Side-chain replacements in a minibinder against aspartate kinase

The starting design is a 64-residue minibinder that lays two helices against aspartate kinase from Rikenellaceae, whose sequence here may represent a single domain.

Target sequence: MLTIPNAVEEVIKKKPFLEGALVEGLINLSALARQLKPEIEKQVGKAVNDSAVIMALNRLVPRLELMSAMKFKKVVENIGDIIVRSNLADFAFTNSATLYEKQAILLDRVRNMKDVFCTFSQGIYETTLVVSSSIVPLVDEIFRDEHKISQTQHLSSITVKLPAENAICPGVYYYIFKELAWDNINIAEVISTTNEFTVVISDDDIHRAFTILMEAKRTAGL

Starting design: GEERRKREQRAWRIFGLAASRAWSRYQRDKEAAGGDGVLKRIALTDFLHRFRRAYQNLVRLLRQ

Folding the sequences together gives this model.
Amino acid sequence: MLTIPNAVEEVIKKKPFLEGALVEGLINLSALARQLKPEIEKQVGKAVNDSAVIMALNRLVPRLELMSAMKFKKVVENIGDIIVRSNLADFAFTNSATLYEKQAILLDRVRNMKDVFCTFSQGIYETTLVVSSSIVPLVDEIFRDEHKISQTQHLSSITVKLPAENAICPGVYYYIFKELAWDNINIAEVISTTNEFTVVISDDDIHRAFTILMEAKRTAGL
Amino acid sequence: GEERRKREQRAWRIFGLAASRAWSRYQRDKEAAGGDGVLKRIALTDFLHRFRRAYQNLVRLLRQ
Repeated sequence: MLTIPNAVEEVIKKKPFLEGALVEGLINLSALARQLKPEIEKQVGKAVNDSAVIMALNRLVPRLELMSAMKFKKVVENIGDIIVRSNLADFAFTNSATLYEKQAILLDRVRNMKDVFCTFSQGIYETTLVVSSSIVPLVDEIFRDEHKISQTQHLSSITVKLPAENAICPGVYYYIFKELAWDNINIAEVISTTNEFTVVISDDDIHRAFTILMEAKRTAGL
Repeated sequence: GEERRKREQRAWRIFGLAASRAWSRYQRDKEAAGGDGVLKRIALTDFLHRFRRAYQNLVRLLRQ
């Protein structure tokens, strides 16, 4: 059983991609309060009114703002090298038992090729493949019997190196993607490891995206 | 003006909630994976697919 302020704080704490937007004034608090009300009522164990939730949000945002300055400095200080790779294509396939055999065949075919990029990202239902454009015909050949969900060409990627302790951090993703979103830069794919995060973007947008990320890094280095 | 600001605020609310739901699911899937590295990588990729879709929707809504 929580008080309304504590319930609001607990609910917001579990929504890390909302915190930055709240701090920046991008969220209408009345609209958010109405949307969160059922979740808040579960935590409190009784009906609450909209105004109580709105008031609790108003009191919470300044506390988020205080912590945000420290989070931003840590995030941007830890942005490492930024690497651009060109001439990429993206495929998405439905997972199947035969798909994994085709992955092995492709990896064997490309293992001796210099300067060829080939990365698989296996999710629960689908696998995405980002490859150098030079081997698209090879992918088409090897995977011809697989269910192709999509294929996109004329792509580039930007890879950002991150410290392992921050590699999978909502704050990093929020601040980077916020800047890209305001410039209307769409993405084809997001790939992450513990040490790197990569966005795959249309060739038409790559220079703007790179400039945005370099400006973020330069500001942090100062 | 006011109508553009309202549309932008709605877009950011939708994104913030969708991306946060994807993150919560990822945290549960990662915990359920225990020490299994393959399952952890699958969980992360699933999160990134959901995040990508939420982001693509955000850009679409902001362009309106």

The binder's first helix runs past target F17, L26, Q35 and W182. Its second crosses the target strands bearing E126 and E189 and follows the helix bearing Y173, F177 and A181. All structures and binding changes here are computed, and none has been checked by measurement. Each mutant is built on and compared with the template, meaning the best design so far.

1. What does S24->Y do in the binder's first helix? Predicted affinity is about the same. Serine donates a hydrogen bond to the backbone of target K14, whereas tyrosine finds no lasting partner. That bond appears dispensable, or is offset by a new one from binder S20 to the backbone of target L18.

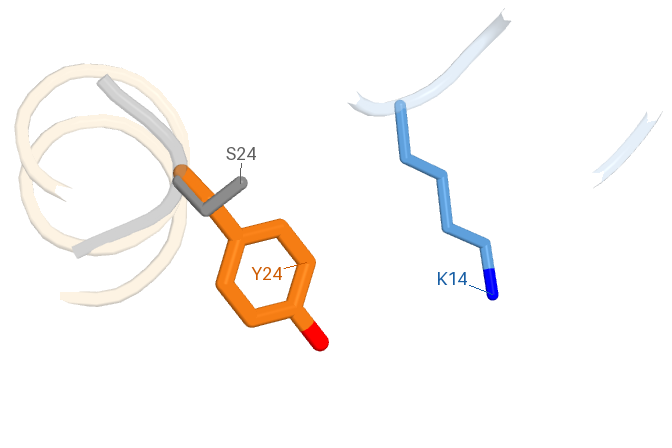
S24->Y is shown near target K14, with the old side chain gray, the new one orange and the target blue. In every panel, a dashed line is a polar contact in that particular model; the text follows the consensus of the predictions, so the two can differ.

2. What follows from Q56->N in the second helix? The modelled interaction gets stronger, and this mutant becomes the template. Asparagine keeps the hydrogen bond to the backbone of target I187 and also rests against N186. Binder R52 and Y55 gain backbone bonds to target A188 and L180, suggesting that the shorter amide lets this stretch seat more snugly.

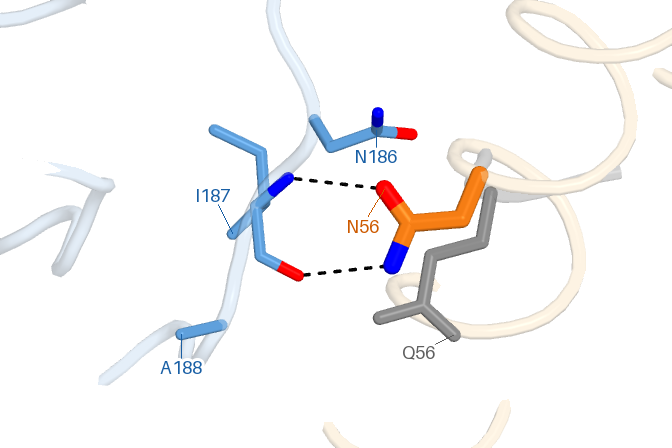
Q56->N is shown with target N186, I187 and A188.

3. How does the binder respond to A19->M + Y55->S? The pair is predicted to weaken binding. Methionine meets target F17 just as alanine does. Tyrosine, however, lies along target F177, L180, A181 and I185 through I187, bonding to the backbone there, while serine only grazes F177 and I187. The emptied space is the likelier cause, though neither replacement is tested alone.

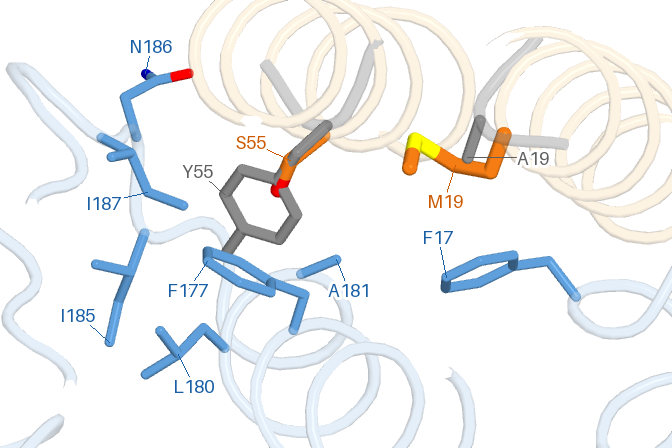
A19->M + Y55->S is shown with target F17, F177, L180, A181 and I185 through I187.

4. What happens with F51->I? Predicted affinity is lower. Phenylalanine sits among the target's aromatic F17, Y173 and F177; isoleucine fails to reach Y173, and neighbouring binder R52 loses its salt bridges. Being hydrophobic is apparently not enough here, where a broad, flat ring can span the cluster.

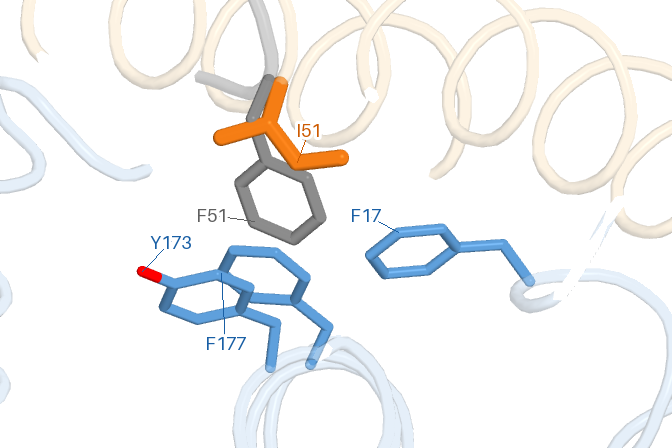
F51->I is shown with target F17, Y173 and F177.

5. Where does Q9->Y + G16->I lead? The modelled interaction gets much weaker. Tyrosine gives up glutamine's fit against target L26 and N28, only brushing G25 and L26. Isoleucine reaches target F17, L18, A21, I27 and Y174, where glycine makes little contact, yet binder R13 loses its bond to target Q35. The added bulk may wedge the first helix away, with either replacement responsible.

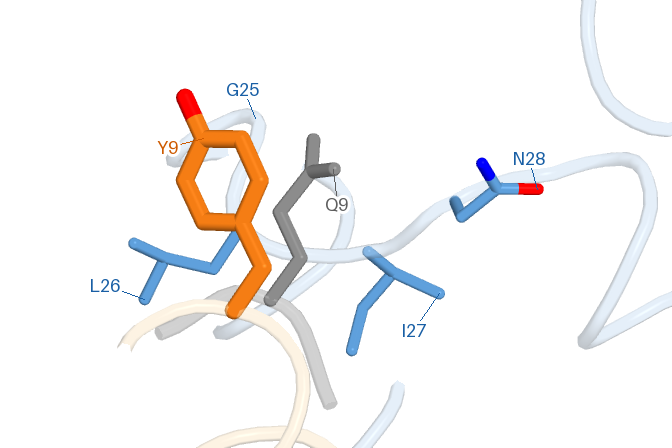
Q9->Y is shown with target G25, L26, I27 and N28.

6. What is the effect of R52->N + R63->G? Predicted affinity hardly moves, and the template stays. Asparagine forfeits the salt bridges to target E126 and E189, but hydrogen-bonds to the backbone of I187 and A188 and touches V190. Position 63 only skims target N184 with either residue. Backbone bonding may compensate for the lost charge pairing.

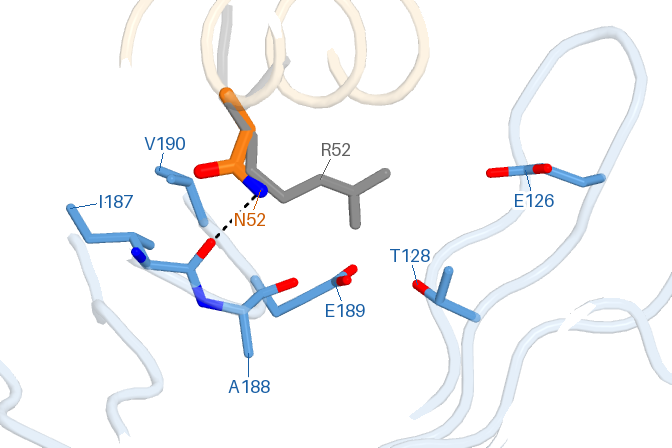
R52->N is shown with target E126, T128 and I187 through V190.

7. What comes of A19->L + L62->V? Together they are predicted to weaken binding greatly. Leucine 19 retains the contact with target F17, while the shorter valine keeps W182 but loses A181. Binder L48 and F51 also slip from target Y173 and F17, respectively. Crowding at 19 or lost reach at 62 could shift the helices, but this pair cannot separate the two.

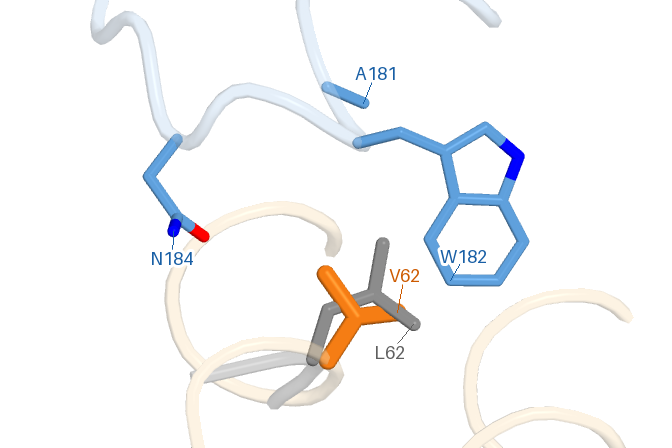
L62->V is shown with target A181, W182 and N184.

8. How does W12->I + H49->W compare? The modelled interaction is essentially unchanged. Isoleucine keeps target L26, Y174 and W182, trading K178 for A21. Tryptophan at 49 still covers target E126 and T128 and bonds to E189, adding G123 but dropping the bond to T128. Both sites seem adaptable, although a gain at one could mask a loss at the other.

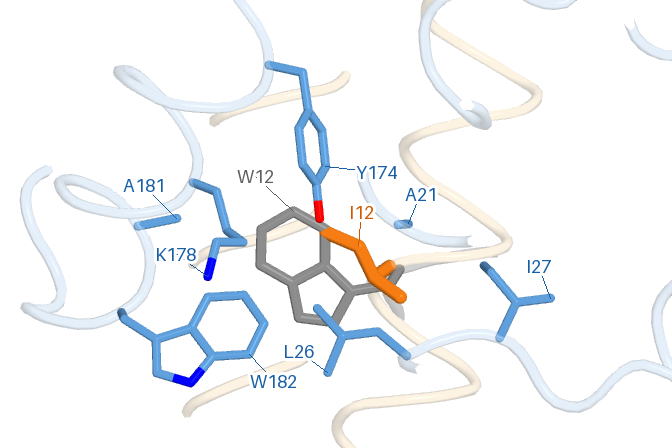
W12->I is shown with target A21, L26, I27, Y174, K178, A181 and W182.

9. What does R41->V bring? Predicted affinity is far lower. Arginine only grazes target Q122 and valine has no persistent contact, so direct interactions explain little. Binder I42, H49 and F51 each lose hold of a target partner. Valine's branching near the backbone suits helices poorly and may disturb how the second helix sits.

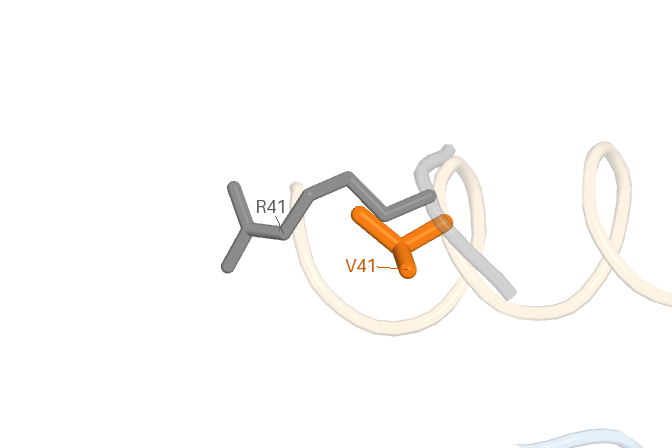
R41->V is shown with no target residue close enough to draw.

10. And what about Q9->M + V59->E? The modelled interaction gets much weaker. Methionine keeps target L26 and N28 and adds I27. Glutamate leaves target A181, which valine covers, for the loop from N184 to N186. Putting a charge beside that nonpolar spot is a plausible cost, though methionine may contribute too.

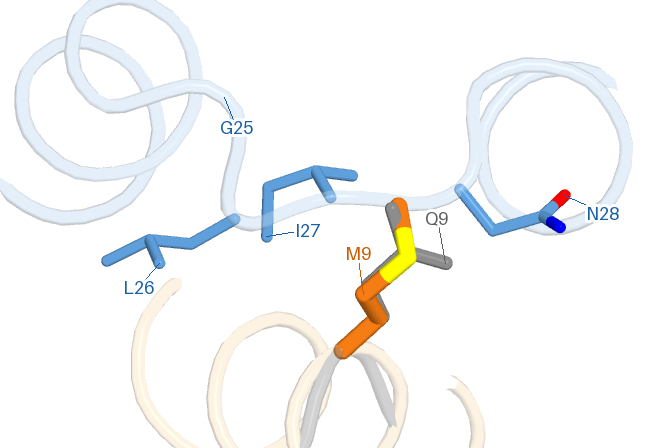
Q9->M is shown with target G25, L26, I27 and N28.

11. How does L17->G fare? This replacement is predicted to weaken binding. The binder's leucine lies against target K15, L18, L32 and Q35, while glycine scarcely reaches L18 and Q35. Removing the side chain probably leaves a gap, and glycine's flexibility may also loosen the helix.

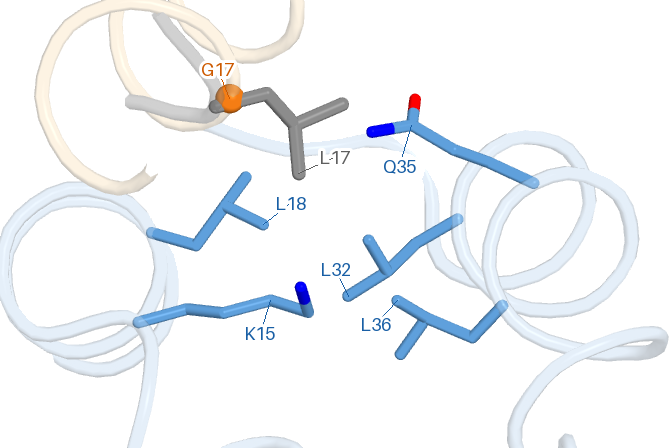
L17->G is shown with target K15, L18, L32, Q35 and L36.

12. What changes with E8->W + Q9->S? Predicted affinity stays about level. Tryptophan leans on target W182, as glutamate does, so the large ring finds no new partner. Serine exchanges glutamine's contacts with target L26 and N28 for a hydrogen bond to the N28 backbone. A small polar residue seems acceptable at 9, at least in this pairing.

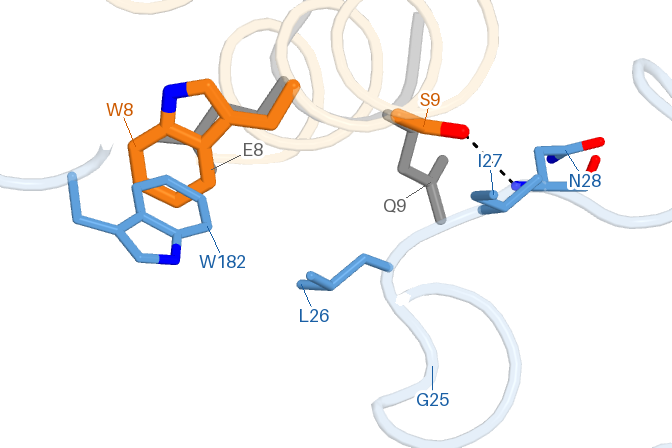
E8->W + Q9->S is shown with target G25 through N28 and W182.

13. What results from R52->S + N56->Y? The pair is predicted to weaken binding severely. Serine loses arginine's salt bridges and its bond to the backbone of target A188, barely reaching V190. Tyrosine bonds to the backbone of target I187 and A188 but leaves N186. Since the mutant with N52 tolerates losing those salt bridges, serine's short reach or tyrosine's bulk is the more likely explanation.

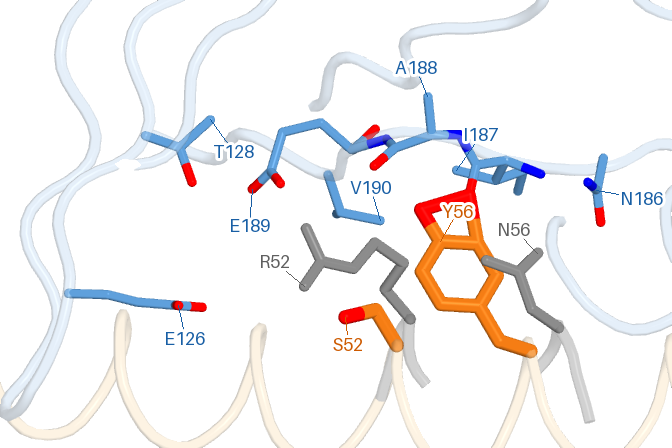
R52->S + N56->Y is shown with target E126, T128 and N186 through V190.

14. What does D46->N do? The modelled interaction stays much as it is. Aspartate rests against target I124; asparagine adds G123 and, with its amide able to donate, a hydrogen bond to the I124 backbone. A bond on an exposed loop may merely replace one to water.

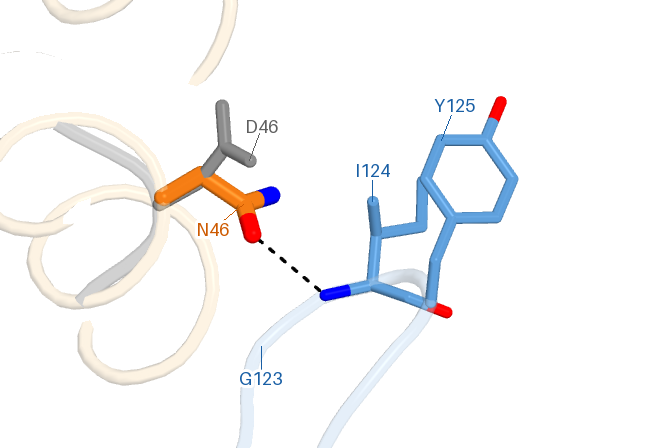
D46->N is shown with target G123, I124 and Y125.

15. And D46->E at the same site? Predicted affinity shows no real change. The longer acid keeps target I124 and bonds to its backbone, while binder H49 loses touch with target E126 and T128. Position 46 seems indifferent among these polar side chains, charged or neutral.

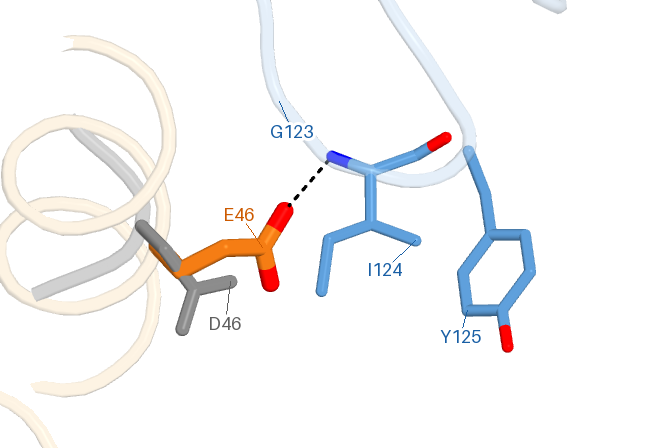
D46->E is shown with target G123, I124 and Y125.

16. What happens with L17->Y? The modelled interaction gets weaker. Tyrosine keeps target K15 and Q35 but misses L18 and L32, the nonpolar partners of leucine. Taken with the glycine mutant, this suggests that a medium-sized aliphatic side chain fits this template better than a ring or an empty space.

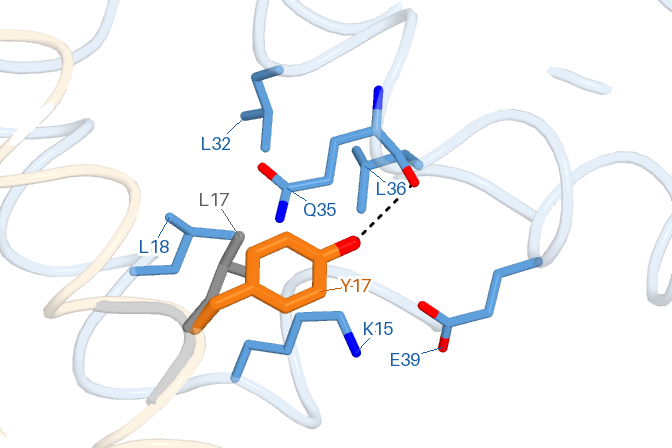
L17->Y is shown with target K15, L18, L32, Q35, L36 and E39.

17. How does S20->D + L48->N play out? Predicted affinity is higher, and this mutant becomes the template. Serine bonds to the backbone of target K15 and F17; aspartate bonds to that of F17 and L18 and nestles against K15 and P16, probably accepting from exposed NH groups at a helix start. Asparagine turns leucine's nonpolar contacts with target Y173 and S192 into hydrogen bonds, keeping V190 but losing I191. Either replacement could supply the gain, which comes although binder L17 leaves target K15 and Q35.

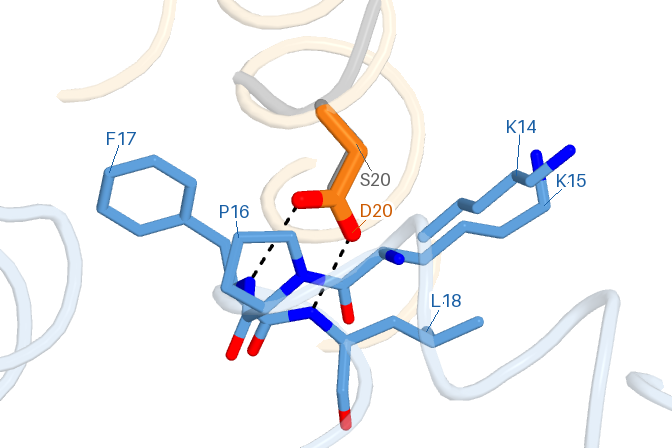
S20->D is shown with target K14 through L18.

18. What follows from N56->W? This replacement is predicted to weaken binding. Tryptophan loses asparagine's hydrogen bond to the backbone of target I187 and only brushes N186, while binder Y55 loses target I185. A compact amide seems to suit this backbone edge better than a bulky ring.

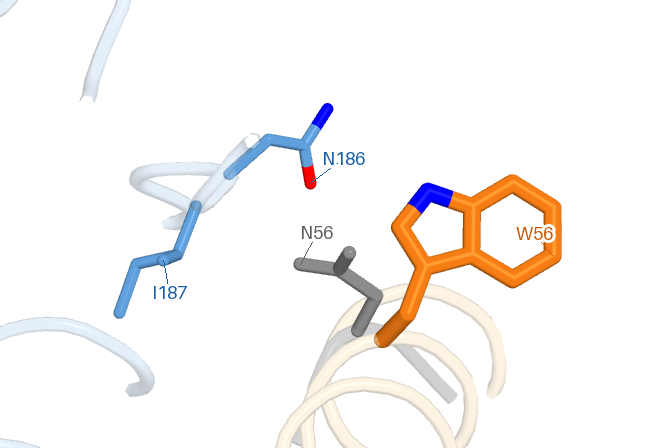
N56->W is shown with target N186 and I187.

The best design overall carries S20->D + L48->N + Q56->N. Its predicted affinity is far higher than that of the starting design, and its interface is modelled with confidence.

Final design: GEERRKREQRAWRIFGLAADRAWSRYQRDKEAAGGDGVLKRIALTDFNHRFRRAYNNLVRLLRQ

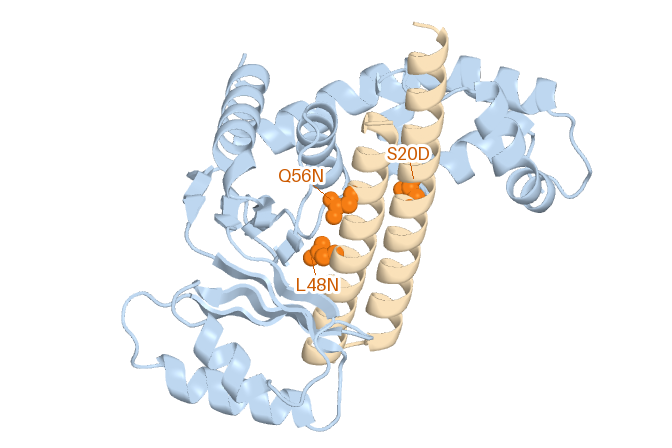
The whole final complex is shown with the target pale blue, the binder pale orange and side chains that differ from the start as orange spheres.

What, then, does this target want? The predictions favor an aromatic core, with binder F51 spanning target F17, Y173 and F177 and, on less direct evidence, Y55 lying along F177 through I187. Around it they favor short polar side chains: N56 at the backbone of target I187 and, as a pair, D20 at the backbone of F17 and L18 with N48 at the hydroxyls of Y173 and S192. Position 52 appears to need a hydrogen-bonding side chain that reaches the target strand, though not necessarily a charge.

The predictions also favor keeping R41, despite its slight contact, and L17 over glycine or tyrosine, although L17 makes no steady contact in the final model. Positions 24 and 46 accept the alternatives tried, without predicted benefit. Isoleucine at 51 and tryptophan at 56 are disfavored. Bulk at 9, 16 or 19, charge at 59 and shortening at 62 also merit caution, though each appears only alongside another replacement.